The target was a response regulator from Cyanophyceae.

Target sequence: MSQQVLLVEDDPNLCYILSLLLQQENTEFVAVTSARNAISHCQISRPDLIILDLELAGDEGFALLEWLDQHPPAKPIPVLIYTACDVEYQERLRLESHFTQVFTKGRISPMEFQERVHQLLAQAS

Starting minibinder sequence: NNITLGDKREAMRQARKLARRLRRDGFHQYADYLEAAVELLQRADPNDLAPEVITLRRLMEAVEASVKRARQ

Predicted complex (target, then binder):
Amino acid sequence: MSQQVLLVEDDPNLCYILSLLLQQENTEFVAVTSARNAISHCQISRPDLIILDLELAGDEGFALLEWLDQHPPAKPIPVLIYTACDVEYQERLRLESHFTQVFTKGRISPMEFQERVHQLLAQAS
Amino acid sequence: NNITLGDKREAMRQARKLARRLRRDGFHQYADYLEAAVELLQRADPNDLAPEVITLRRLMEAVEASVKRARQ
């Protein structure tokens, strides 16, 4: 039975890049380009991991996080924040207390990021 | 499928060349993605190279497309 990763990123070419870099056996990547589509997906199917870029069009990245807080699943879904923007220290602390981890693109290597994704998927199985 | 060790070496050489150009142009994130893909291909099963070589070629295309979008 495969695990599902929901990738939320508004650049579809970057979605494809990340799905290629993070792929492994028994893992399915579902890519959506907006928070609205991410919420719709979560209402139909529950992913084992969400990878979220906070720099979606407008401030839509936080909309998904707020929706998850308001609609907590019986089995929590880990969220990895993977974003290019600098997240201020207090906001980082708030995000990390509610979500798995916050990573800044360019500060974590893609190989380190891949390892963290695979570790979380192994823990969820 | 006729993917050879020569094809692997050439794909890796082209990806590293693209990564150097992107890094020189300030696209460090995309260069990091290409370098990661090269490292994954180096670790690939030498008896089953085709998926990883095809993936690297497609990734180079996707990176160029994403960089083009970022410039406009």

Every structure and outcome here was predicted by computation, and none was measured in a laboratory.

Design 1, R58D+A62F, changed binder residues that lay against target Y16 and, for A62, I17. The pair was predicted to weaken binding. No reliable complex emerged, so crowding by phenylalanine remained only a possibility.

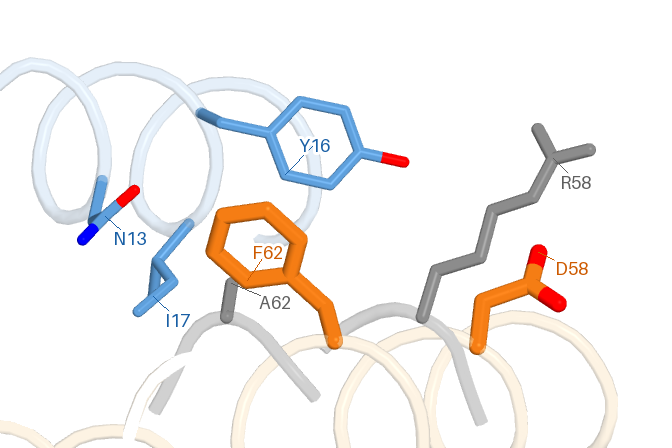
R58D+A62F near target N13, Y16 and I17, with old side chains gray, new ones orange and target residues blue. In every panel, a dashed line is a polar contact in that particular model; the description keeps to bonds found in a majority of the models.

Design 2 was Y33I+R43E+R58L. Binder Y33 had nestled among target L14, I17, L18, L21 and P110, while R43 grazed target M111 and R58 met Y16. With these edits, predicted binding appeared greatly diminished. The binder's placement became uncertain; short, β-branched isoleucine may have fitted the hydrophobic patch poorly.

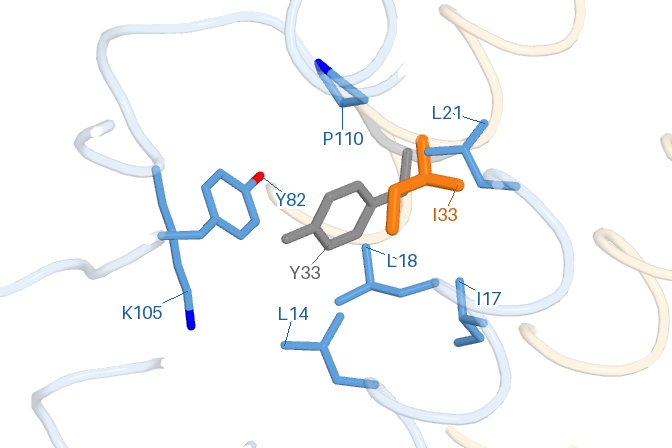
Y33I among target L14, I17, L18, L21, Y82, K105 and P110.

Design 3, A37P+R58Q+A62S, replaced an alanine that brushed target L21 and the residues resting on target Y16. Together, the edits appeared to disfavor modelled binding. There was no dependable structure to explain this, although proline, lacking a backbone amide hydrogen, could have disrupted the binder's second helix.

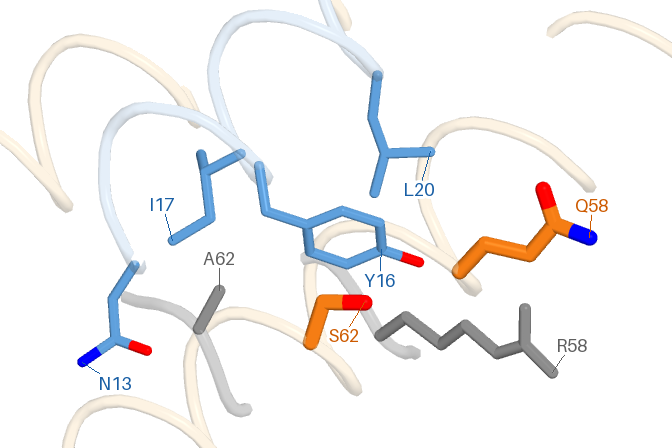
R58Q+A62S beside target N13, Y16, I17 and L20.

In design 4, Y30F+A62D, the original tyrosine had skimmed target D11 and I17, and the alanine had sat against Y16 and I17. The variant was expected to bind far more weakly than the running best. Its contacts were unresolved, but a carboxylate pressed against nonpolar surface would plausibly have been costly.

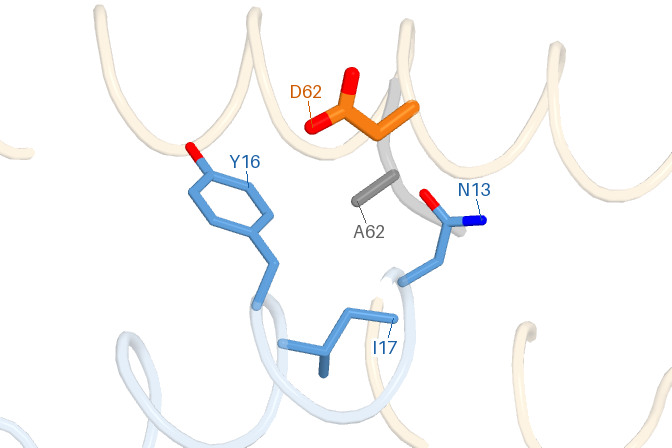
A62D beside target N13, Y16 and I17.

Design 5, Q29R+A62E, altered a glutamine touching target K105 and the same alanine. Relative to the running best, it was a poorer predicted binder. Binder R29 formed salt bridges with target E9, D10, D53 and E55 but approached the positive K105. Meanwhile, binder D32 and Y33 lost target P110, and Y33 also lost L21. Repulsion and lost packing may have outweighed the gains.

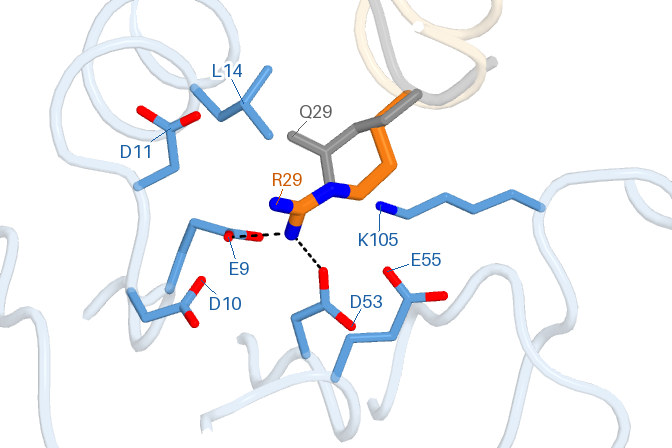
Q29R near target E9, D10, D11, L14, D53, E55 and K105, with the old binder overlaid on the new pose.

Design 6, D32E+T55L+V63Y, changed residues touching target P110, L20 and I17, respectively. The computed effect on binding was strongly detrimental. No trustworthy arrangement was found; perhaps tyrosine was too large for the valine's space.

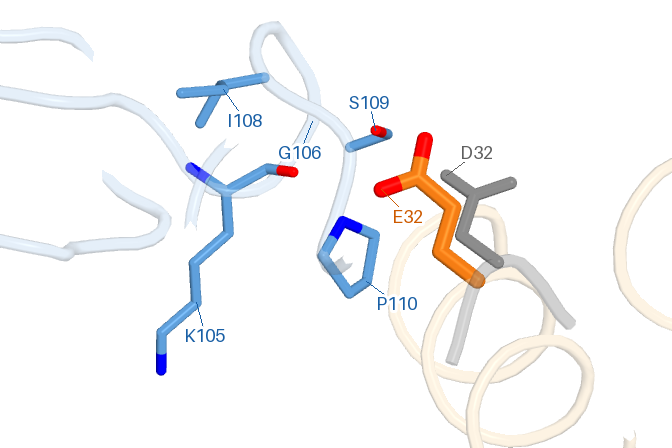
D32E near target K105, G106, I108, S109 and P110.

Design 7, Q29N+Y33I, shortened the glutamine beside target K105 and replaced the tyrosine on the hydrophobic patch. The pair was predicted to weaken binding greatly. The interface was undefined, and the recurrence of isoleucine at binder position 33 cast suspicion on it without isolating it.

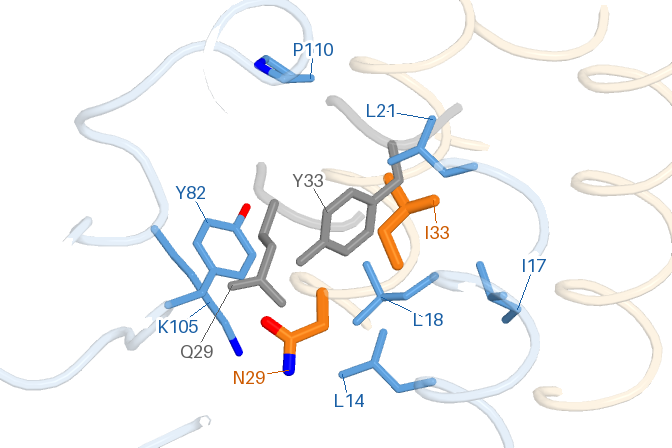
Q29N+Y33I among target L14, I17, L18, L21, Y82, K105 and P110.

Design 8 was R43N+L59Q+A65D. The leucine had leaned on target L20 and L21, whereas the arginine and alanine only grazed target M111 and N13. With these edits, modelled binding appeared diminished. The binder found no clear position, possibly because polar glutamine suited the target's leucines poorly.

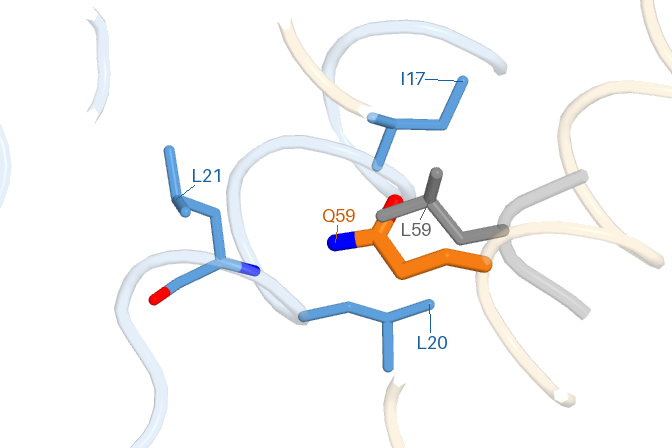
L59Q beside target I17, L20 and L21.

Design 9, L40E+L59I, replaced one leucine touching target M111 and another touching L20 and L21. Together, the edits appeared to favor predicted binding, and both entered the running best. Binder E40 retained target M111 and added a hydrogen bond to Q114, while I59 kept the leucine's partners. The new bond may have offset losses at binder T55, V63 and S66, though neither edit was tested alone.

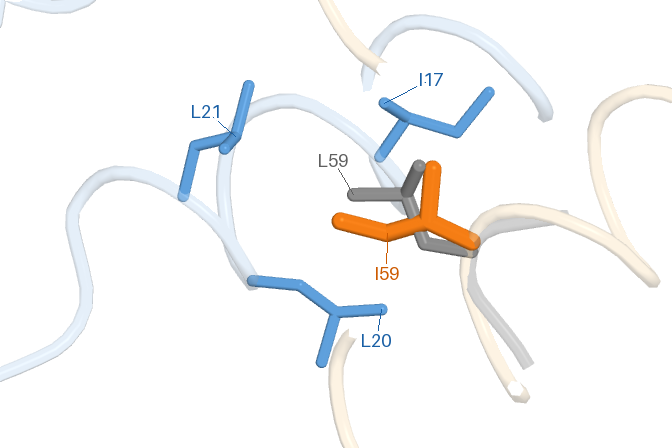
L59I beside target I17, L20 and L21.

Design 10 added Y33R+E40P+R43H, changing the tyrosine on the hydrophobic patch, the glutamate bonded to target Q114 and an arginine skimming target M111 and E115. Far weaker binding than the running best was expected. No credible complex formed; a buried charge and a helix-breaking proline were both plausible causes.

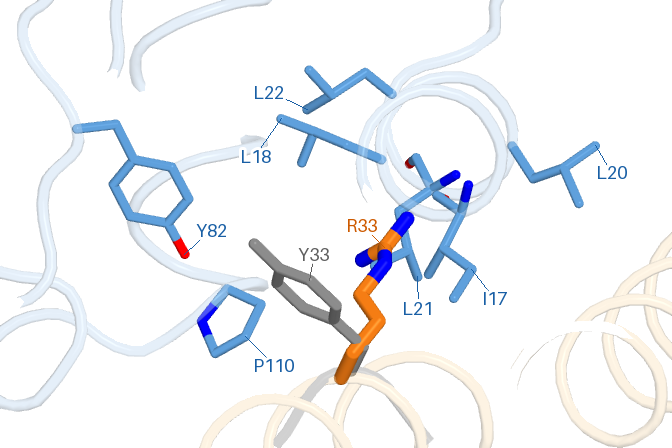
Y33R overlaid on the earlier pose, near target I17, L18, L20, L21, L22, Y82 and P110.

Design 11 was Q29F+D32E. The glutamine had contacted target L14 and K105, and the aspartate P110. Relative to the running best, the pair made a better predicted binder and was carried forward. The binder shifted, setting F29 against target L18, I108, S109 and P110, while E32 kept P110. Binder Y33 gained a hydrogen bond to the backbone of target I17. Burial of the new aromatic ring may have helped, although the edits' contributions could not be separated.

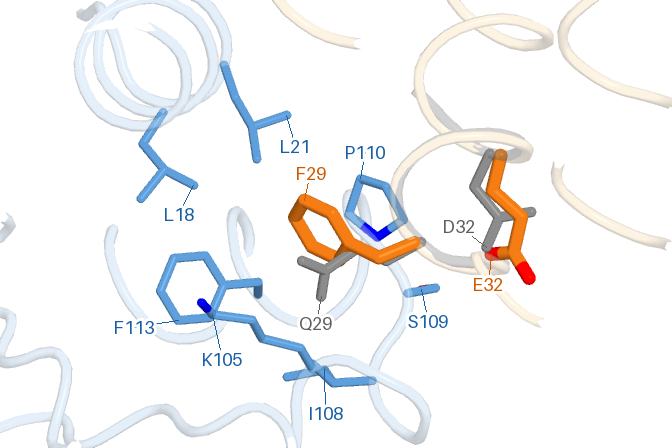
Q29F+D32E near target L18, L21, K105, I108, S109, P110 and F113, with the old binder overlaid on the new pose.

Design 12 was Y33L+A36D. The tyrosine had touched target I17, L21 and P110 and hydrogen-bonded to the backbone of I17 and L21; the alanine had no consistent partner. The computed effect on binding was strongly detrimental. Binder L33 kept the packing without the hydrogen bonds, and D36 just reached target M111. Uncompensated loss of those bonds, or a charge beside methionine, may have been responsible.

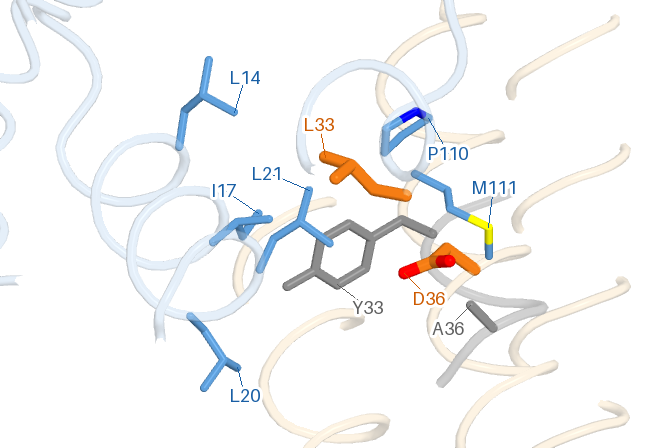
Y33L+A36D near target L14, I17, L20, L21, P110 and M111.

Design 13, F29Y+I59L, changed the ring lying on target L18 and I108 through P110, and the isoleucine on target L20. The pair was predicted to weaken binding. Binder L59 added target I17, but Y29 traded the ring's partners for K105, and binder Y33 lost its bond to I17. The added hydroxyl perhaps suited the ring's former site poorly.

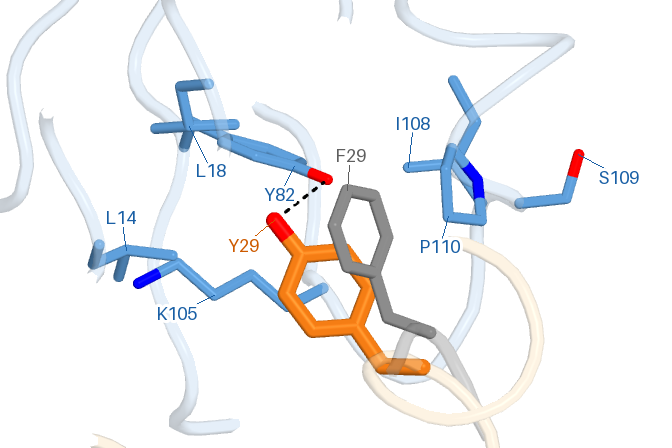
F29Y near target L14, L18, Y82, K105, I108, S109 and P110.

Design 14, A44R+A65Q, replaced one alanine without a lasting contact and another touching target N13. With these edits, predicted binding appeared essentially unaffected, and neither was kept. Binder R44 found no steady partner and Q65 still met N13, so the longer side chains apparently added little.

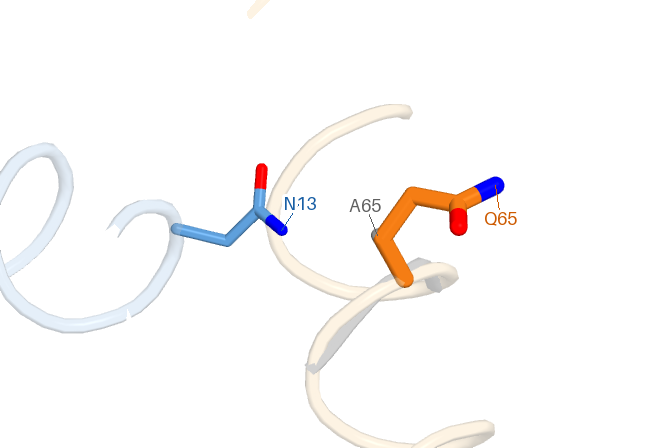
A65Q beside target N13.

Design 15, F29Y+Y33D+R69W, changed both rings touching target P110 and an arginine that lay against target D10 and D11, forming a salt bridge and backbone hydrogen bond with D10. Together, the edits appeared to disfavor modelled binding strongly. Contacts could not be assigned, but charging the hydrophobic patch and removing the salt bridge probably both hurt.

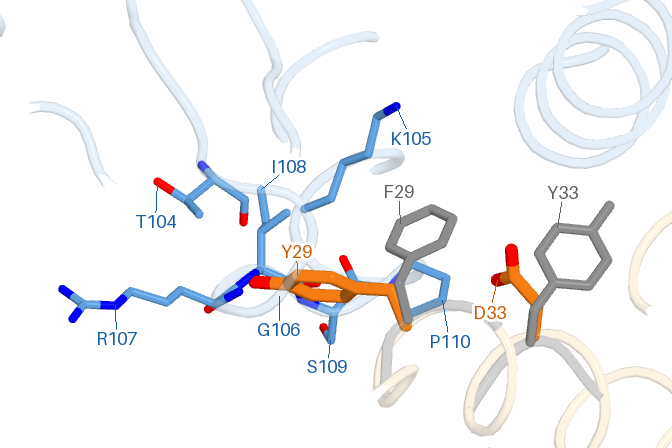
F29Y+Y33D overlaid on the earlier pose, near target T104 through P110.

Design 16 was Y33L+A44R+I59L. Binder Y33 had engaged target I17, L21 and P110, A44 had no stable partner, and I59 had touched target L20. The variant was expected to bind more strongly than the running best, and replaced it. The binder shifted again: L33 rested on target I17 and P110, L59 on I17, and R44 hydrogen-bonded to target Q23 and the backbone of L20. Binder F29 left target L18, I108 and S109 for K105, and binder A36 regained M111. Each edit had previously appeared in a discarded design, suggesting that its value depended on its companions and the binder's position.

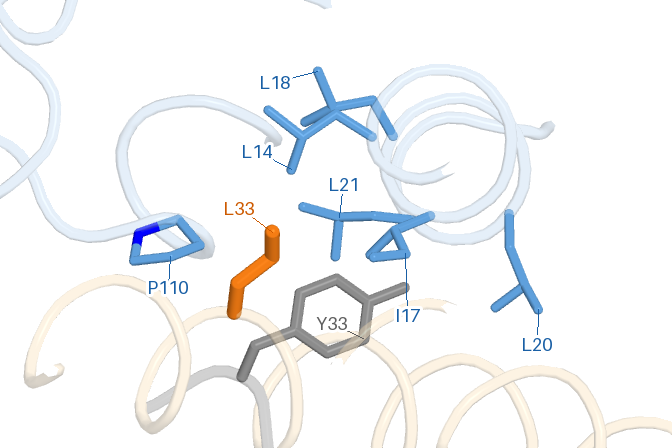
Y33L among target L14, I17, L18, L20, L21 and P110.

The overall best was design 16, carrying Q29F+D32E+Y33L+L40E+A44R, with position 59 restored to leucine. It was predicted to bind far better than the start, with a confidently modelled interface.

Final sequence: NNITLGDKREAMRQARKLARRLRRDGFHFYAELLEAAVEELQRRDPNDLAPEVITLRRLMEAVEASVKRARQ

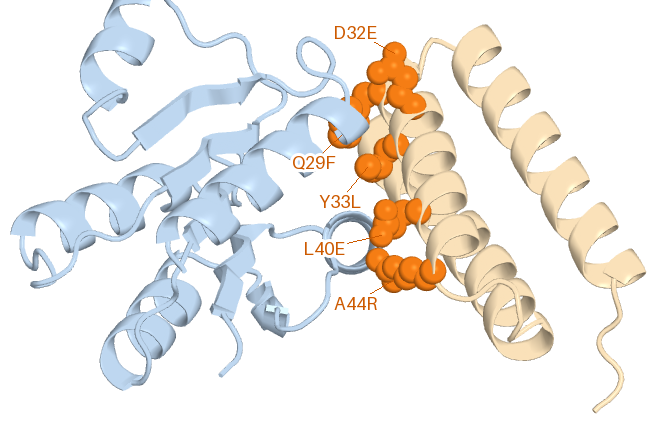
The final complex, with the target pale blue, the binder pale orange and side chains differing from the start as orange spheres.

The predictions favored a nonpolar center on the binder's second and third helices: L33, L59, A62 and V63 around target I17, and a small A36 against M111. Position 33 accommodated tyrosine or, in the final combination, leucine; position 59 accommodated leucine or isoleucine. Alongside, binder F29 met target Y82 and K105, E32 met P110, T55 met L20 and R58 met Y16. At the rim, the predictions favored polar side chains with partners in reach: binder E40 with target Q114, R44 with Q23, S66 with D11, and R69 with D10 and D11.

The disfavored designs carried helical prolines, charges at binder positions 33, 36 or 62, isoleucine at 33, glutamine at 59, or large rings at 62 or 63. Because edits always came in groups, these were features to avoid by inference rather than individually established causes.